Biochemist: Which surface of the target does this 68-residue minibinder cover? The target is a ribosomal protein eL8/eL30/eS12/Gadd45 domain-containing protein from Bacillota.

The target sequence is: MNKILSALGLANKAGALAVGTNNVLAAIKSGKARLVVISSDASENTVKLISDKAGYRGIEVLSLTFSMNEIARALGRQRTSAVAITDDNLLAAFNKQLKADKTAIRQIETEMHH

The starting binder is: SPSLPERFRRFADGYGFLPRKNGITMIFSPYYIRENPEKVRRFLEENRENIDPEVRERMLRLIEELEQ

This is the structural model for those sequences.
């Protein structure tokens, strides 16, 4: 399983993940959301709504390369297009995996560009 | 497959879509950009190697436009 998806699974097990559009919006509104993560196949309306609400509160939004089904499988949950990390420690752990994945992908992309 | 800006052409006015080379995309709404222009500039600088220069230039222009 991809390390980014595994980090979301860890945040979910630790109780540090709001799962689903309504729960994400509630976490944004209450000030609990630290980072929002959206599936690759989320609808235009979902992305617009979440990014607007998150943006108003200064919360960053990432769109992943994983579908709703891939995220659901990593979480052991029903399909979801959006999750929010709600804990600073789990956010730091997630960002560490995001940084590591960026490094690995950059090496591969450099080889493919030749 | 179409990029996020292509998928959102109808709603993309004022939005910053910053795809990294691995395909993970940071999405900046106009609300975020207006309130946090220096954070967006810092993100562009910190990720200079991972963002297409043309995308970076478009984002810098967008930030300036929204600051007015």
């Amino acid at each position: 399983m991809n390390k980014i998806l595994s980090a979301l699974g860890l945040a979910n097990k630790a109780g540090a993940l709001a799962v689903g559009t309504n729960n994400v919006l509630a976490a944004i509104k209450s000030g609990k959301a630290r980072l929002v993560v959206i599936s690759s196949d989320a609808s235009e309306n979902t992305v617009k709504l979440i990014s607007d609400k998150a943006g108003y509160r200064g919360i960053e939004v990432l769109s992943l390369t994983f579908s709703m089904n891939e995220i659901a499988r990593a979480l052991g949950r029903q399909r979801t297009s959006a999750v929010a990390i709600t804990d600073d420690n789990l956010l730091a752990a997630f960002n560490k995996q995001l940084k590591a994945d960026k490094t690995a992908i950059r090496q591969i992309e450099t080889e493919m560009h030749h | 497959s179409p990029s996020l800006p292509e998928r959102f052409r109808r709603f993309a006015d004022g939005y910053g879509f910053l795809p990294r080379k691995n395909g993970i995309t940071m999405i900046f709404s106009p609300y975020y950009i207006r309130e946090n222009p220096e954070k967006v500039r810092r993100f562009l600088e910190e990720n200079r190697e991972n963002i297409d220069p043309e995308v970076r230039e478009r984002m810098l222009r967008l930030i300036e436009e929204l600051e007015q």

Structural biologist: It covers a strand edge, the helix beside it and the adjoining loops. Binder T25 and I27 pair backbone to backbone with target S63 and V61. Binder F8, Y15, S29 and Y31 lie along the target helix from E44 to Y56, while binder R7 reaches the loop at target S40. All the structures and changes in binding we discuss are predicted by computation, not measured.

Biochemist: What happens in the candidate combining R20L and M26L?

Structural biologist: Binder R20 only grazes target L98, while M26 rests against target E60 and L62. Predicted affinity is essentially unchanged, so the starting design stays. L20 meets target I105, and L26 keeps L62 but loses E60. The mutations could each be neutral, or they could cancel.

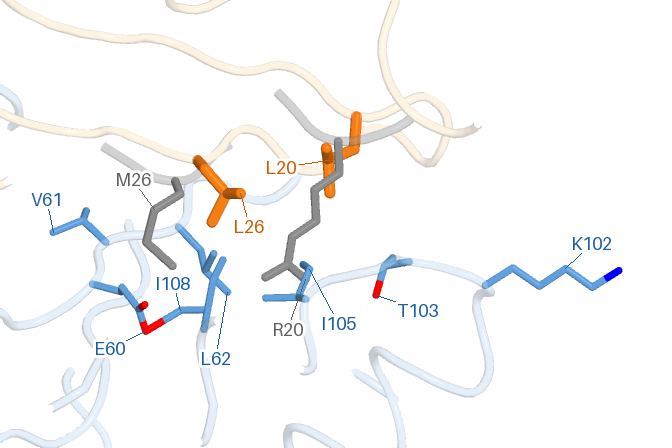
R20L and M26L, with old side chains in gray, new ones in orange, and target residues including E60, L62 and I105 in blue. Dashes in these pictures mark polar contacts in a single prediction; some don't hold up in repeat predictions, and the text doesn't count them.

Biochemist: How about Y15T?

Structural biologist: Y15, in a binder loop, hydrogen-bonds to target D52. Predicted affinity decreases sharply, and the mutation is dropped. The binder can no longer be placed with confidence, so I cannot describe new contacts. Threonine probably lacks the reach and broad ring that suit tyrosine to this helix.

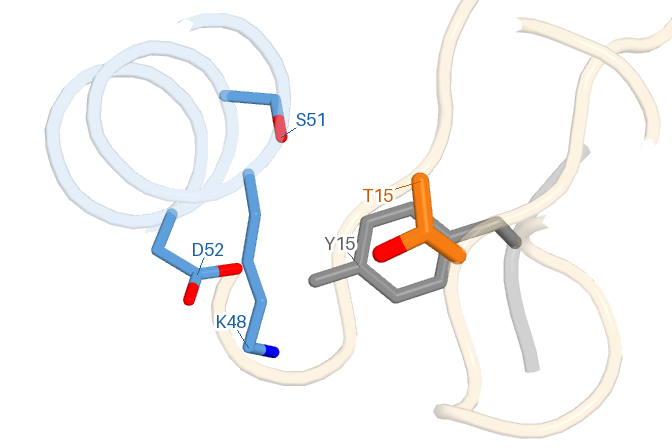
Y15T beside target K48, S51 and D52.

Biochemist: What does the charge reversal E49K do?

Structural biologist: E49 sits in the binder's second helix, with no lasting hold on the target. Predicted affinity stays about level, and the starting design remains. Lysine finds no regular partner either, which may be why the charge matters little.

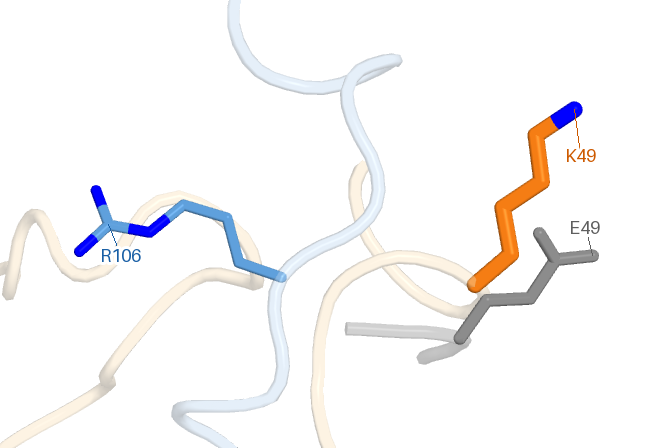
E49K shown with target R106.

Biochemist: And R20L on its own?

Structural biologist: Again the arginine, on the binder's first strand, just brushes target L98. Predicted affinity increases, making this the best design so far. Leucine makes no persistent target contact, although binder Y32 gains a hydrogen bond to target E60, so the benefit may be indirect. The comparison suggests that M26L offset it in the earlier pair.

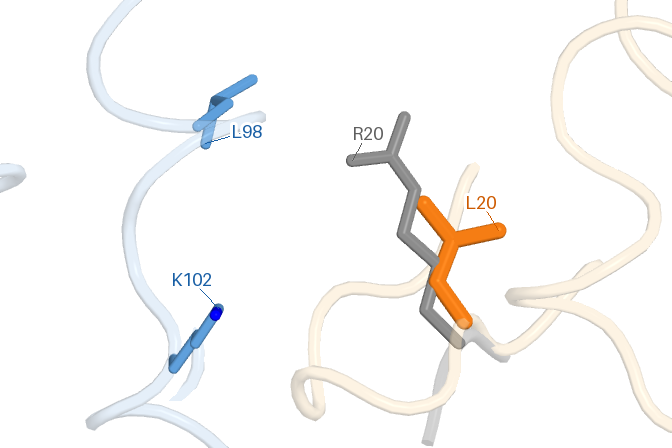
R20L with target L98 and K102.

Biochemist: With L20 in place, what comes of R9E?

Structural biologist: R9 is a binder loop residue without a regular target partner. The candidate shows an increase in predicted affinity, and E9 is kept. It has no partner either, but binder R7 gains a salt bridge to target E44, and binder L4 and F8 settle against target V47 and K48, respectively. Some contacts go, including that new bond from Y32. Reversing a charge in this arginine-rich loop may change how it settles.

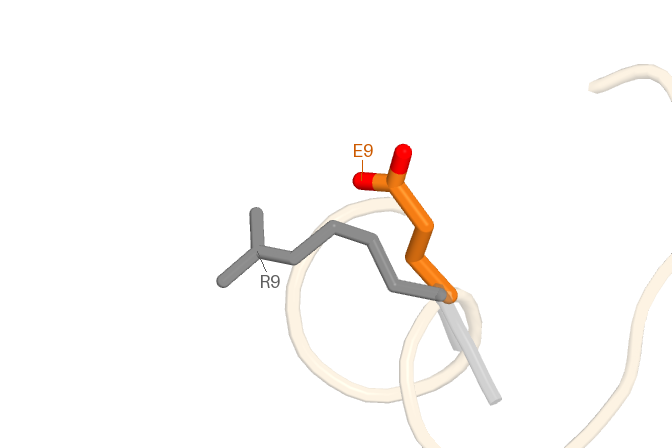
R9E, with no target residue near enough to draw.

Biochemist: What about F8Y together with T25H?

Structural biologist: Binder F8 lies against target E44, V47 and K48, and T25 shares a backbone hydrogen bond with target S63. There is a large decrease in predicted affinity, so neither is kept. The binder shifts: H25 retains the backbone bond, but Y8 disengages, and binder L4 leaves target V47. An added hydroxyl may be awkward against a nonpolar patch, though this candidate cannot separate the two mutations.

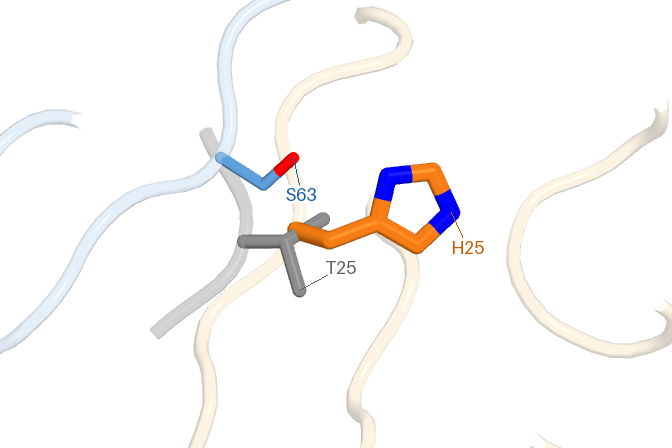
T25H beside target S63.

Biochemist: Does I63V change anything?

Structural biologist: Binder I63, in the third helix, does not engage the target. Predicted affinity hardly moves, and the best design so far stands. Valine also stays off the interface, so trimming one carbon here seems tolerated.

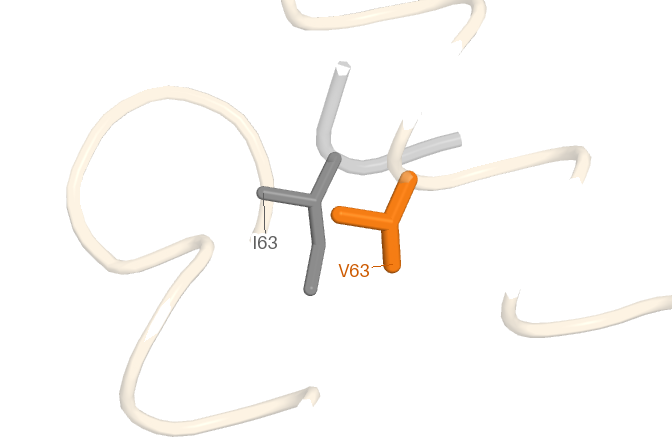
I63V, with no target residue within drawing range.

Biochemist: How does P5A fare?

Structural biologist: P5 lies in the binder's opening loop and has no sustained target contact. Here predicted affinity increases, and A5 joins L20 and E9. Alanine makes no contact of note, but binder S1 now hydrogen-bonds to target S40, L4 meets target S63, and R7 meets target D41 while giving up its salt bridge to E44. Removing proline's backbone restriction plausibly lets the loop fit differently.

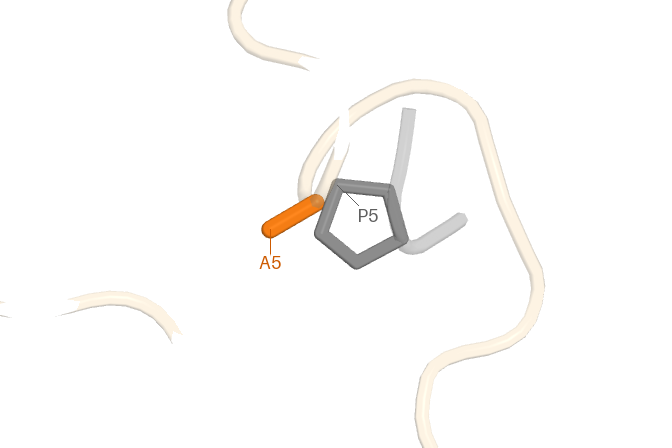
P5A, with no target residue close enough to show.

Biochemist: What is the effect of F28Y?

Structural biologist: F28 belongs to the binder's pairing strand but has no stable target contact. Predicted affinity decreases, so phenylalanine stays. Tyrosine just skims target E60, and binder S1 loses its bond to target S40. The hydroxyl might disturb local packing, but the contacts offer no clear explanation.

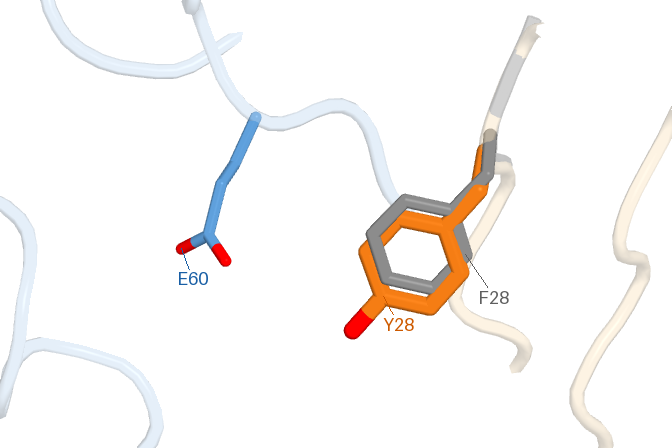
F28Y near target E60.

Biochemist: And D13A?

Structural biologist: In the best design so far, binder loop residue D13 forms a salt bridge with target K48. Predicted affinity decreases steeply, and the candidate is set aside. Alanine has no hold on the target, and the bond from binder S1 goes too. Losing the negative charge opposite that lysine is the likeliest cause.

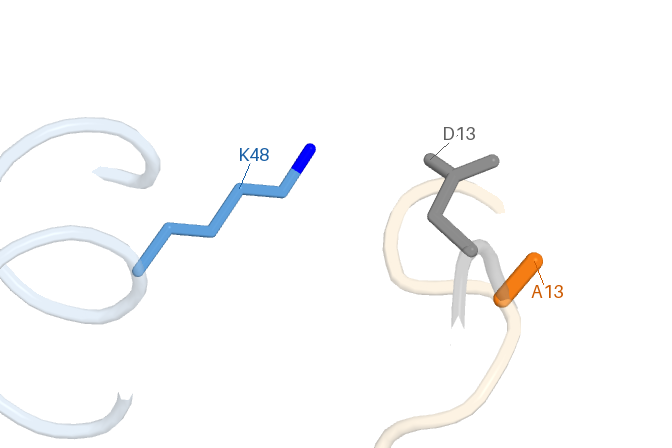
D13A with target K48.

Biochemist: What happens when R10K is combined with I63V?

Structural biologist: Binder loop residue R10 pairs with target E44 in the starting design, but by now neither it nor I63 touches the target consistently. Predicted affinity increases, and both mutations are carried forward. Neither new side chain engages the target, though binder I27 gains contact with target L62. The neutral result for I63V alone points toward R10K, but that comparison lacks A5, so the credit and mechanism remain uncertain.

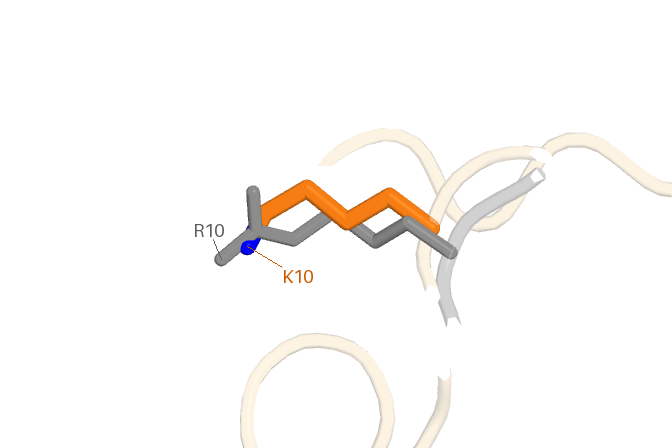
R10K, with no target residue near enough to appear.

Biochemist: How does the candidate with Y15I compare?

Structural biologist: Binder Y15 now rests on target K48 and D52 and hydrogen-bonds to D52. The result is a large decrease in predicted affinity, so tyrosine stays. Isoleucine still touches K48 but loses D52, and binder I27 and Y32 lose contact with target L62 and I59, respectively. Hydrophobic bulk alone appears insufficient.

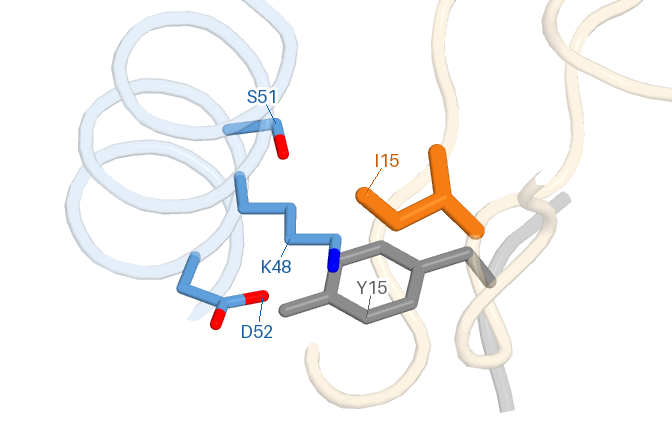
Y15I alongside target K48, S51 and D52.

Biochemist: What does R7V do?

Structural biologist: From its loop, binder R7 hydrogen-bonds to the backbone of target S40 and A42 and leans on D41. With valine, predicted affinity decreases, and the mutation is discarded. V7 holds nothing, the binder shifts, and its L4 leaves target S40 and V47, although binder K10 gains a salt bridge to target E44. Arginine's length and hydrogen-bond donors probably help pin this end down.

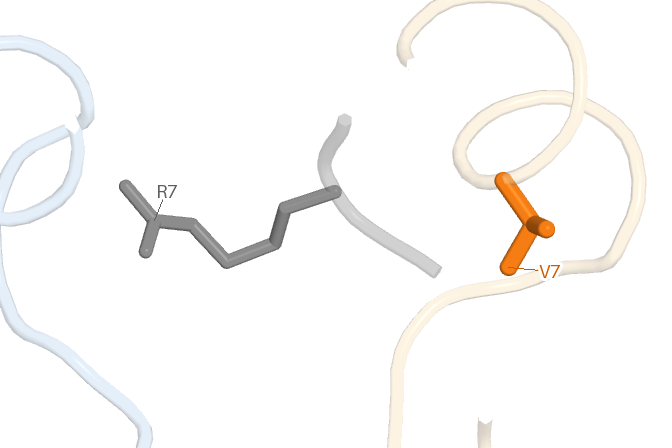
R7V, with the old binder laid onto the new pose and no target residue close enough to draw.

Biochemist: And E35R?

Structural biologist: E35, in the binder's first helix, has no consistent target partner. Predicted affinity is much the same, so E35 remains. Arginine lies against target Y56 and hydrogen-bonds to its backbone, while binder I27 loses target L62. That loss, or the cost of ordering a flexible side chain, may cancel the gain.

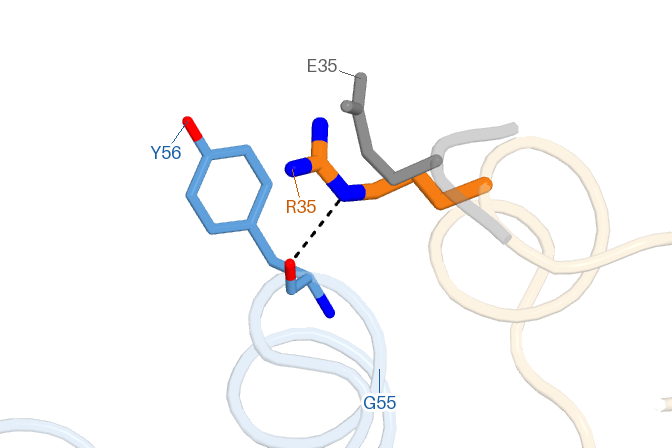
E35R beside target G55 and Y56.

Biochemist: What about Y15R?

Structural biologist: The binder's tyrosine, as before, covers target K48 and D52 and hydrogen-bonds to the aspartate. Predicted affinity decreases greatly, and Y15 is retained. Yet arginine touches K48, hydrogen-bonds to target S51 and forms a salt bridge with D52. Binder S1, I27 and Y32 lose the same contacts as with isoleucine. Taken with the threonine result, this suggests that the site favors a rigid ring with a polar tip, which complementary charge cannot replace.

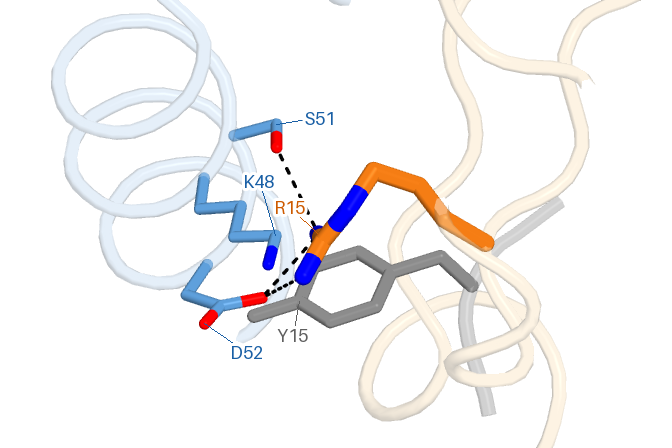
Y15R with target K48, S51 and D52.

Biochemist: How does P30H turn out?

Structural biologist: P30, in the binder's first helix, lightly touches target D52. Predicted affinity decreases, so proline is kept. Histidine makes no lasting contact. Binder Y15 gains contacts with target K48 and S51, but binder D13 loses its salt bridge, and S1 and L4 leave target S40. Proline may help set the local backbone shape.

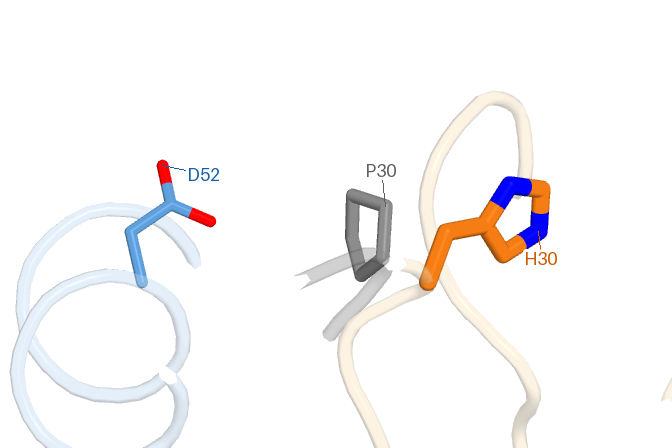
P30H near target D52.

Biochemist: Which design is best overall?

Structural biologist: The one carrying P5A, R9E, R10K, R20L and I63V, with a large increase in predicted affinity over the start and a confidently modelled interface.

Its sequence is: SPSLAERFEKFADGYGFLPLKNGITMIFSPYYIRENPEKVRRFLEENRENIDPEVRERMLRLVEELEQ

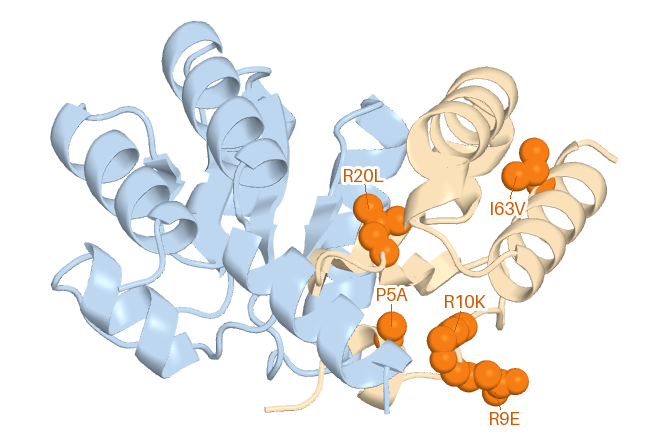
The whole final complex, with the target pale blue, the binder pale orange, and side chains that differ from the start as orange spheres.

Biochemist: So what does this target want from a binder?

Structural biologist: The predictions favor a strand that pairs with target V61 and S63 through binder I27 and T25, with hydrophobic I24, M26 and I27 around target L62. Binder L4, F8, F17 and I27 cover target V47, while binder S29, Y31 and Y32 follow the target from S51 to E60. The clearest side-chain preferences are tyrosine at binder position 15 for target K48 and D52, an acidic residue at 13 for target K48, and arginine at 7 for the backbone of target S40 and A42.

The predictions disfavor the replacements tried at those three positions, along with F28Y, P30H and the F8Y and T25H pair. None of the retained mutations makes a steady target contact itself, so the modelled gains favor preserving the anchors and adjusting the residues around them.